Engineering an antibody Fv against an Lrp/AsnC family regulator

The target is an Lrp/AsnC family transcriptional regulator from Halobacteria: MVTAYVMIKANTANVKQLSDAIHGVDAVESCHIVAGDVDLIAKLTADNPDGILEVVGEELRGLEGVEETQTYLTMSEPAAT

The starting Fv, with VH and VL each numbered sequentially: VH: QVQLVQSGAEVKKPGSSVKVSCKASGGTLSNQDVSWVRQAPGQGLEWMGWIIQFIDFTNYAQKFQGRVIITADESSNTAYMELNSLKSEDTAVYYCAKGSTEGEDEETIIFGGPLGIWGQGTMVTVSS VL: DIVLTQTPLSLPVSLGDQASISCRSSQSLQDSSGNSQFHWYLQKPGQSPKLLIYKESNRFSGVPDRFSGSGSGTDFTLKISRVEAEDLGVYFCSQSYFFAPYTFGAGTKLELK

Modelled complex:
Amino acid sequence: MVTAYVMIKANTANVKQLSDAIHGVDAVESCHIVAGDVDLIAKLTADNPDGILEVVGEELRGLEGVEETQTYLTMSEPAAT
Amino acid sequence: QVQLVQSGAEVKKPGSSVKVSCKASGGTLSNQDVSWVRQAPGQGLEWMGWIIQFIDFTNYAQKFQGRVIITADESSNTAYMELNSLKSEDTAVYYCAKGSTEGEDEETIIFGGPLGIWGQGTMVTVSS
Amino acid sequence: DIVLTQTPLSLPVSLGDQASISCRSSQSLQDSSGNSQFHWYLQKPGQSPKLLIYKESNRFSGVPDRFSGSGSGTDFTLKISRVEAEDLGVYFCSQSYFFAPYTFGAGTKLELK
């Protein structure tokens, strides 16, 4: 079981609606709206790091309003982008 | 305005560990990223990692993976940096730092950007 | 990691001189909103670093207007129009591009001739 944090930059003014859509993704444990240089942070869990990258690439980045993502795996496994 | 006050200087032997504290006043740390940056004598600045306690988010620079542990305690409004298996090369001033942006409430995450607020630094000397 | 290459490493000046410090990034620091996630810090002797310029060209609170920043996505310049004694110290460039760990340039020591 691995945890990852995905930083999300949105190209939509309706960040709350995007947050709700991100919550709908099964691997997403939580999603927080951010004041700062990114718009949202999503917490993901999966069985292994490849599962995290698959959700990011196939589900999160495919959502309307997601412009950029950056993935941070917890502990000693740095994110691949 | 938020201020960061760090624990005092430490002298350590090689192979031991050090834990530096960073207490905030005038604001809450738990919903903000807190970074740790070190500076060896006469050298530049080196980012070690960050923490956002509210969401249990930590991230470490690859150089420090496996040796650094960054934690925080919401009740004392204090962040900590522990560096293990100390070597003479770890002799440095250790800073905690954060952005100067303030959120509306403690549930809004504040993350990223320039480091506008710095602690006073903690000298850690590793010598036999 | 994003590498920041700072030049010069030492800059001797007389008070009242114009000074210019350069920093080059190994990749673009411009985000999708057009903001450069690039910053300048000043560290005076015996002090913590202090934020000077953020997001390429914005002066932080309390920073005199003799400081100005400019750049592109990879090449950045800090200028001091008239160096004063309080400006002496080490200048660091830094990036906070959210897709990479924070990194710093090696520093430029601004010192009297």
């Amino acid at each position: 079981m691995v945890t990852a944090y995905v930083m999300i930059k949105a190209n939509t003014a309706n960040v709350k609606q995007l947050s709700d859509a991100i919550h709908g993704v099964d691997a997403v444990e939580s999603c927080h709206i951010v004041a700062g240089d990114v718009d949202l942070i999503a917490k993901l869990t999966a069985d292994n790091p490849d599962g995290i990258l698959e959700v990011v690439g196939e589900e999160l980045r495919g959502l309307e309003g997601v412009e950029e993502t950056q993935t941070y795996l917890t502990m000693s496994e740095p994110a691949a982008t | 305005q938020v201020q960061l006050v760090q624990s005092g200087a430490e002298v350590k032997k090689p192979g031991s560990s050090v834990k530096v504290s960073c207490k905030a006043s005038g604001g809450t740390l738990s919903n903000q990223d807190v970074s740790w940056v070190r500076q060896a004598p006469g050298q530049g600045l080196e980012w070690m990692g960050w923490i956002i306690q509210f969401i249990d988010f930590t991230n470490y620079a690859q150089k420090f993976q496996g040796r650094v542990i960054i934690t925080a305690d919401e009740s004392s409004n204090t962040a900590y940096m522990e560096l293990n298996s100390l070597k003479s090369e770890d002799t440095a001033v250790y800073y905690c730092a954060k952005g100067s942006t303030e959120g509306e409430d403690e549930e809004t995450i504040i993350f990223g950007g320039p480091l506008g607020i710095w602690g006073q630094g903690t000298m850690v000397t590793v010598s036999s | 990691d994003i590498v920041l290459t700072q030049t010069p490493l030492s800059l001797p000046v007389s008070l009242g001189d114009q000074a210019s410090i350069s920093c080059r990034s190994s990749q673009s620091l411009q985000d999708s909103s057009g903001n450069s996630q690039f910053h300048w810090y000043l560290q005076k002797p015996g002090q913590s670093p202090k934020l000077l310029i953020y997001k390429e060209s914005n002066r932080f609170s309390g920073v005199p207007d003799r400081f100005s920043g400019s750049g592109s996505g990879t090449d950045f310049t800090l200028k001091i129009s008239r160096v004063e004694a309080e400006d002496l110290g080490v200048y660091f460039c830094s990036q906070s591009y959210f897709f990479a760990p924070y990194t710093f340039g090696a520093g430029t020591k601004l010192e009297l001739k």

All structures and effects below are computed, and none has been checked by experiment.

1. The mutant VH F57→W/VL Q37→Y is predicted to bind more tightly than the starting Fv and becomes the working design. In CDR-H2, tryptophan keeps phenylalanine's contacts with target Y5, M7 and Y72, offering a broader ring to these aromatic and nonpolar side chains. In CDR-L1, glutamine only grazed target D37, whereas tyrosine rests against it and hydrogen-bonds to target K9. VH F111 also gains a backbone hydrogen bond to target D37. Either replacement could account for the improvement.

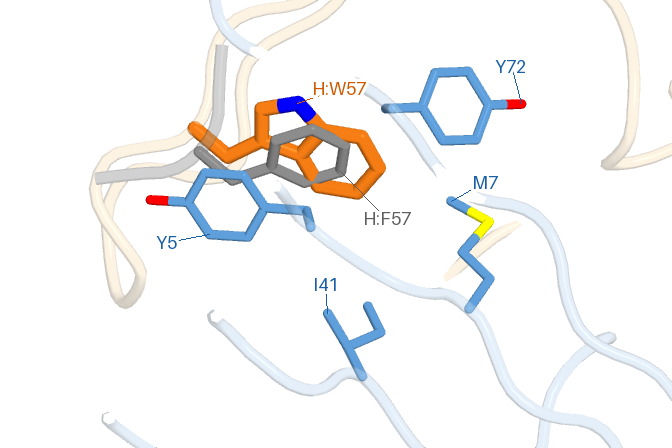
VH F57→W beside target Y5, M7, I41 and Y72, with the old side chain gray, the new one orange and target residues blue. These views use one predicted model apiece and draw its polar contacts as dashes; the description keeps to bonds found in a majority of the models.

2. With VH W50→D/VH G113→L/VL Y97→F, predicted binding is far weaker, and the complex cannot be modelled reliably. In the working design, VH W50 lies against target M7, the backbone of VH G113 bonds to target D37, and VL Y97 skims target E68. A carboxylate is a poor partner for methionine, and leucine may crowd a position where glycine fits, but both explanations are inferences.

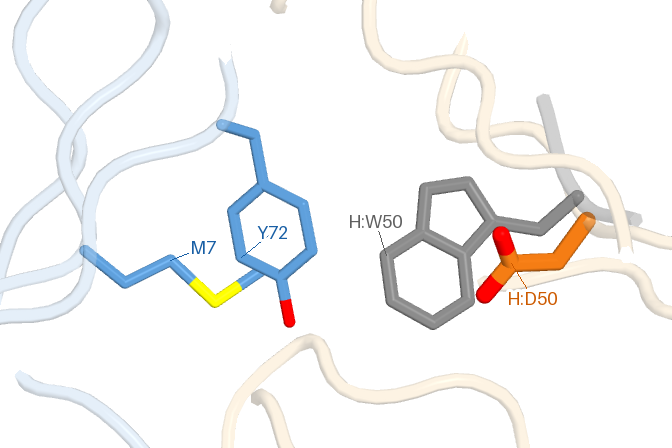
VH W50→D near target M7 and Y72, overlaid on the working design's pose.

3. VH F111→L/VL F98→T is also predicted to bind far more weakly, with no dependable pose. VH F111, in CDR-H3, touches target M7 while its backbone pairs with target A35 and D37. VL F98, in CDR-L3, covers target K9 and V38. Removing both rings at once may leave too little nonpolar contact, although it says little about either alone.

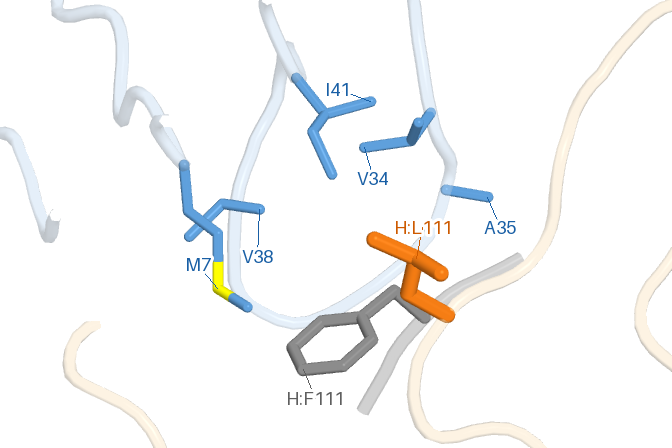
VH F111→L with target M7, V34, A35, V38 and I41.

4. For VL Q30→L/VL A100→L, the prediction is much weaker binding and an uncertain placement of the Fv. VL Q30 had no lasting contact with the target, and VL A100 only brushed target Y72. Such sparse contacts do not explain the loss.

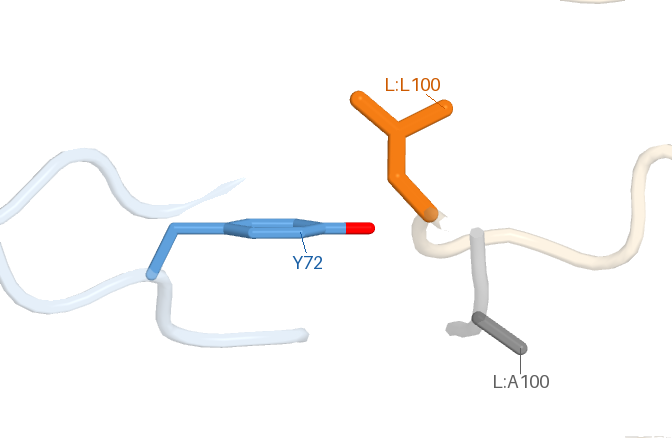
VL A100→L near target Y72, overlaid on the working design's pose.

5. VH F54→L/VH E102→S leaves predicted binding about the same and is not kept. Neither position holds a steady contact with the target before or after replacement, which probably explains the tolerance. A new backbone hydrogen bond between VH I109 and target I33 brings no evident benefit.

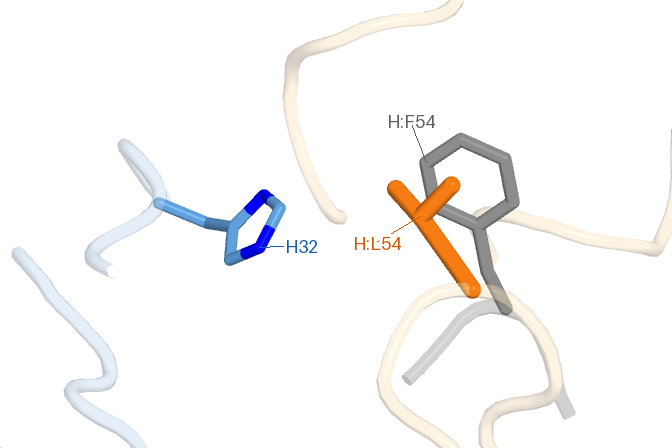
VH F54→L near target H32.

6. The mutant VH G112→D/VL A100→L is predicted to bind about as tightly as the working design, which stays in place. VH G112 lay at the edge of target D37, so aspartate brings two negative charges close together. VL L100 touches target Y72 as lightly as alanine did. New hydrogen bonds from VH I109 to target I33 and from VL S33 to target E67 may offset any repulsion.

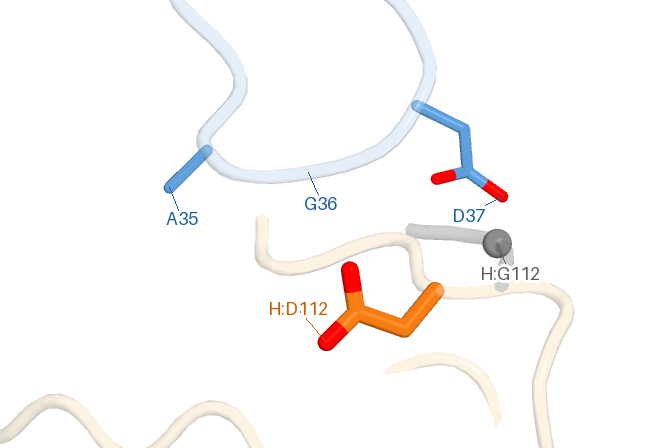
VH G112→D beside target A35, G36 and D37.

7. Combining VH F54→L/VH G112→D/VL F98→T gives a mutant predicted to bind far more tightly, and it becomes the working design. VH L54 makes no steady contact, and VH D112 again sits near the like charge of target D37. VL T98 gives up the ring's contacts with target K9 and V38 and only skirts target Q70 and Y72. In this design, however, the neighboring VL F99 lies against target M7, K9, V38 and Q70, suggesting that a smaller residue at VL 98 lets the next ring take over the site. VL S32 gains hydrogen bonds to target E68, while VH D56 and N59 lose contacts with target Y5 and Y72, respectively. Each replacement has appeared in an unchanged or weaker mutant, so the gain can be credited only to the combination.

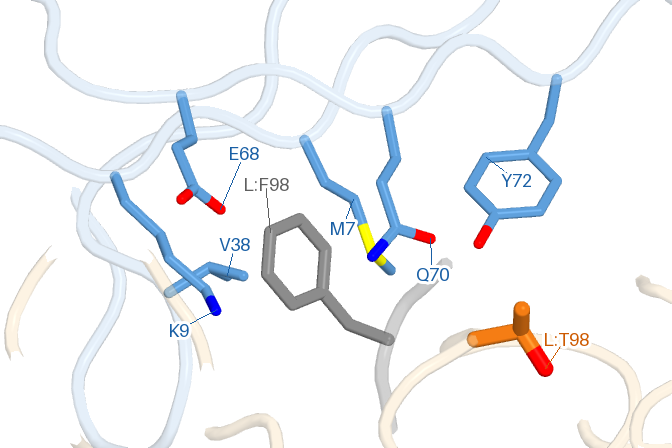
VL F98→T with target M7, K9, V38, E68, Q70 and Y72.

8. VH Q53→S/VH T108→V/VH F111→L is predicted to bind far more weakly than the new working design. VH 53 stays clear of the target, valine at VH 108 extends a light contact across target I33, V34 and A35, and VH L111 keeps both the contact with target M7 and the backbone bonds. The visible losses are in CDR-L1, where the backbone bonds of VL S32 and S33 to target E68 and E67 disappear. Extra contact on the VH side may come at the expense of the VL fit.

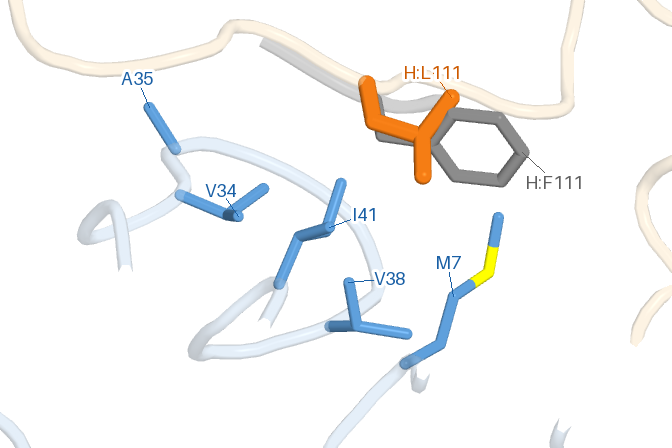
VH F111→L among target M7, V34, A35, V38 and I41.

9. Much weaker binding is predicted for VH T101→S/VL A100→L. Neither threonine nor serine at VH 101 engages the target, while VL L100 now presses against target Y72, which alanine only grazed. The same two CDR-L1 backbone bonds are lost. Leucine was tolerated in mutant 6, so any cost it carries probably depends on the surrounding residues.

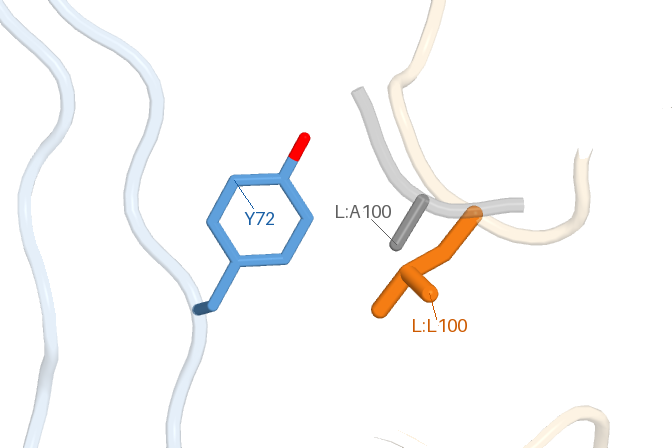
VL A100→L beside target Y72.

10. The mutant VH W57→I/VH F111→L/VL T98→S is predicted to bind far more weakly. VH W57 spanned target Y5, M7, I41 and Y72, but isoleucine reaches only Y5. VH L111 keeps its backbone bonds and trades target M7 for V38, while serine at VL 98 stays as peripheral as threonine. VH I55 also loses its hydrogen bond to target Y5 and its contact with I41. Reduced coverage of the target's nonpolar strand face is a likely cause.

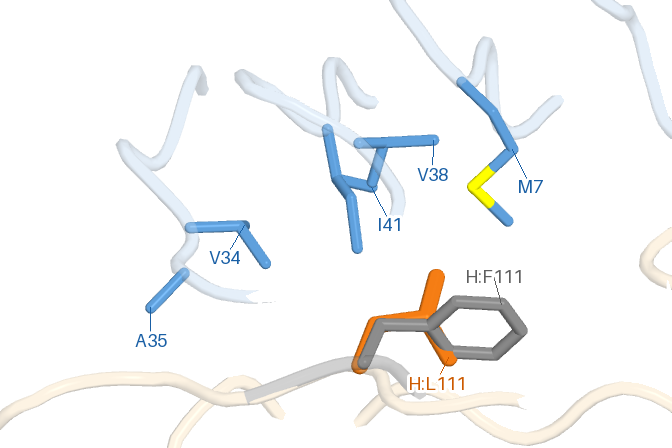
VH F111→L shown with target M7, V34, A35, V38 and I41.

11. With VH T108→V/VH F111→L, predicted binding falls sharply and no reliable complex emerges. The original threonine lightly touched target I33 and A35, and the phenylalanine met target M7. This pair repeats mutant 8 without VH Q53→S, so that replacement is not needed for a large loss, but the roles of the other two remain unseparated.

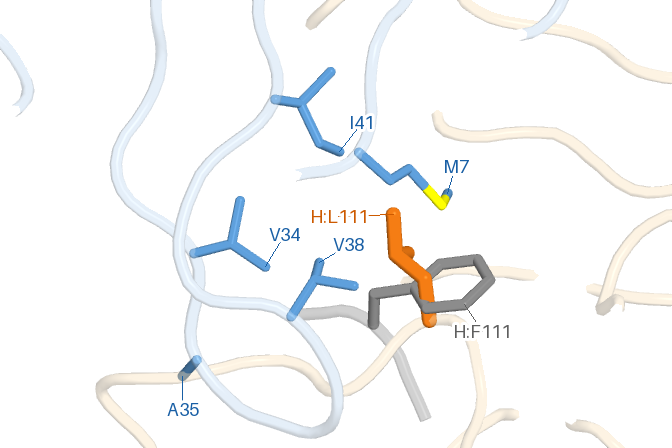
VH F111→L near target M7, V34, A35, V38 and I41, overlaid on the working design's pose.

12. VL S32→I/VL K55→N/VL F99→W is predicted to bind much more weakly. Isoleucine keeps the backbone bond to target E68 but lacks the hydroxyl through which serine bonded to target E67 and E68. Asparagine in CDR-L2 cannot replace lysine's salt bridge with target D37. VL W99 still meets target M7, V38 and Y72 but lets go of K9 and Q70. All three replacements remove interactions, so the loss may be shared.

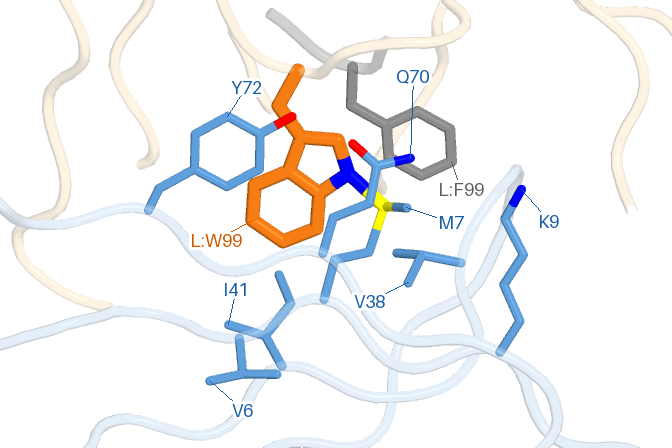
VL F99→W with target M7, K9, V38, Q70 and Y72.

13. The prediction for VH D56→N/VL S33→T/VL A100→F is weaker binding. VH N56 makes a backbone hydrogen bond to target Y5, and VL F100 leans on target Y72, both formerly faint contacts. Threonine at VL 33, however, loses both of serine's hydrogen bonds to target E67. VL S32 also loses bonds to the target glutamates, and VH W50 leaves target M7. These losses appear to outweigh the added contacts.

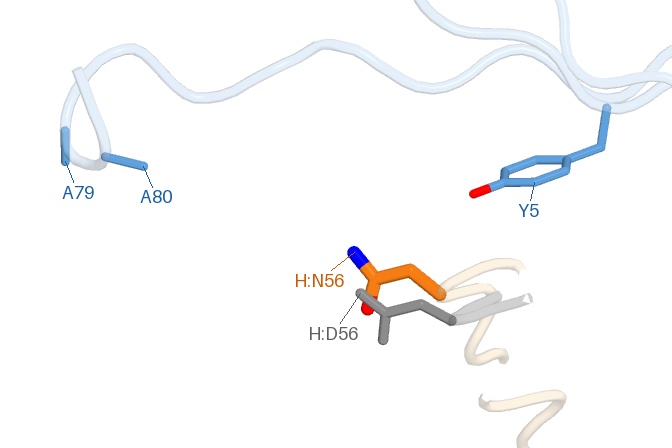
VH D56→N near target Y5, A79 and A80.

14. VH I110→N/VH F111→L is predicted to bind about as tightly as the working design and is not carried forward. VH I110 only skimmed target V34 and A35, and asparagine still skims A35. VH L111 loses target M7 but preserves the backbone bonds to A35 and D37. A ring at VH 111 is therefore not indispensable, although the contacts do not show why leucine is tolerated with this partner.

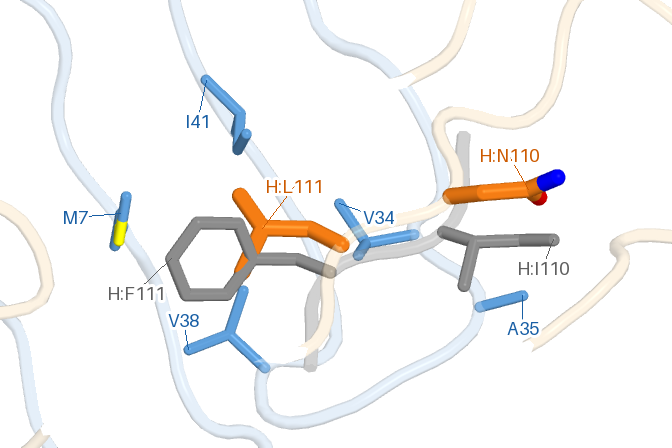
VH F111→L/VH I110→N with target M7, V34, A35, V38 and I41.

15. For VH T101→Y/VH F111→M/VH P114→R, predicted binding is far weaker. VH Y101 newly reaches target A35, and the flexible M111 adds target V34, V38 and I41 to its contact with M7. VH R114 forms no salt bridge with target D37, losing even proline's faint contact. Meanwhile VL Y37 and F99 no longer lie against target K9, and VL S33 loses its backbone bond to target E67. A disturbed VL fit, or a loop loosened by removing proline, could be responsible.

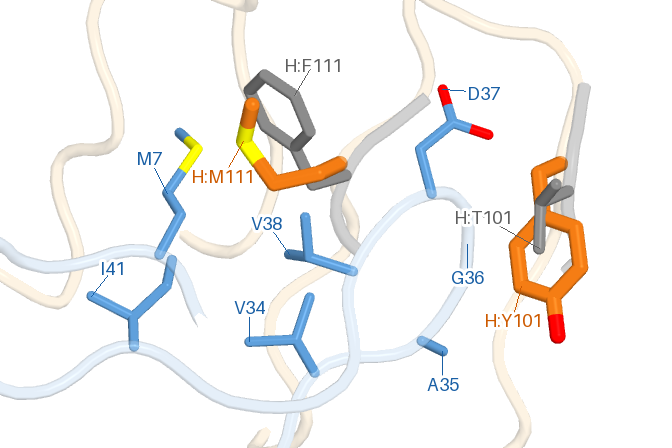
VH F111→M/VH T101→Y with target M7, V34, A35, D37, V38 and I41.

16. The mutant VH P114→L/VL D31→N is predicted to bind far more weakly. VL D31 formed a salt bridge with target K9, which the similarly sized but neutral asparagine only grazes. VH L114 leaves target D37, and the adjacent VH G113 loses its backbone bond to that residue. The lost charge pair and a shifted CDR-H3 are both plausible causes.

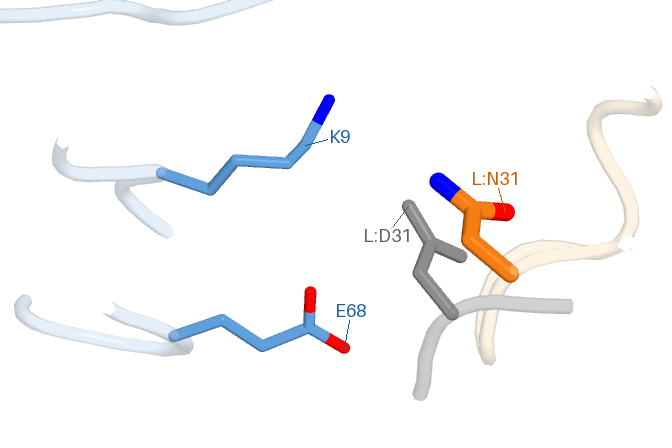
VL D31→N beside target K9 and E68.

17. VH T101→I/VH F111→M/VH D112→G is predicted to bind much more weakly. VH I101 just reaches target G36, M111 retains phenylalanine's contacts, and glycine removes the negative charge beside target D37. These local changes look harmless and do not explain the drop. As in mutant 15, though, VL Y37 and F99 lose their close fit against target K9, and VL S33 loses a bond to target E67.

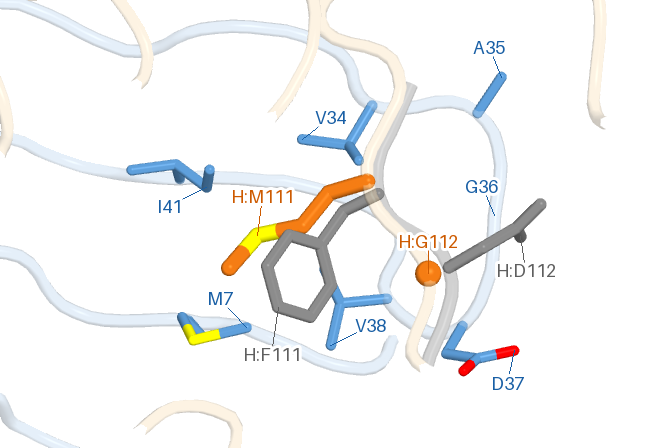
VH F111→M/VH D112→G with target M7, V34, A35, G36, D37 and V38.

The best design is mutant 7, which carries VH F54→L/VH F57→W/VH G112→D/VL Q37→Y/VL F98→T. It has a confidently modelled interface and is predicted to bind far more tightly than the starting Fv.

Its sequence is: VH: QVQLVQSGAEVKKPGSSVKVSCKASGGTLSNQDVSWVRQAPGQGLEWMGWIIQLIDWTNYAQKFQGRVIITADESSNTAYMELNSLKSEDTAVYYCAKGSTEGEDEETIIFDGPLGIWGQGTMVTVSS VL: DIVLTQTPLSLPVSLGDQASISCRSSQSLQDSSGNSYFHWYLQKPGQSPKLLIYKESNRFSGVPDRFSGSGSGTDFTLKISRVEAEDLGVYFCSQSYTFAPYTFGAGTKLELK

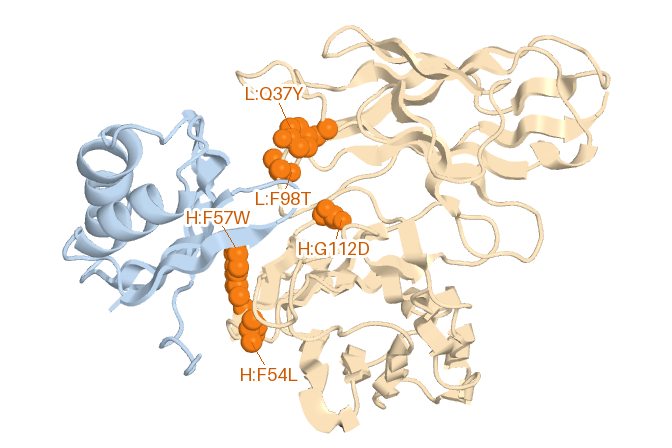
The final complex, with the target pale blue, the Fv pale orange and side chains that differ from the start shown as orange spheres.

Against this target, the predictions favor large nonpolar side chains over the strand face formed by Y5, M7, I41 and Y72, supplied by VH W50, I55 and W57. Along the target's edge at A35 and D37, they favor backbone pairing with VH 109, 111 and 113. Phenylalanine is the safest choice at VH 111, since leucine is tolerated in only one combination. In CDR-L3, the preferred arrangement is a small residue at VL 98 beside F99, whose ring covers target M7, K9, V38 and Q70.

The target's charged residues are best met by an acid at VL 31 and a tyrosine at VL 37 for K9, a lysine at VL 55 for D37, and serines at VL 32 and 33 for E67 and E68. Because replacements were always made in groups, these preferences are inferences. The predictions argue against stripping aromatic cover from the strand face, removing these polar partners, replacing VH P114, or adding contacts at the expense of CDR-L1. They also caution against judging a residue in isolation, since the best design keeps VH D112 beside target D37 despite their like charges.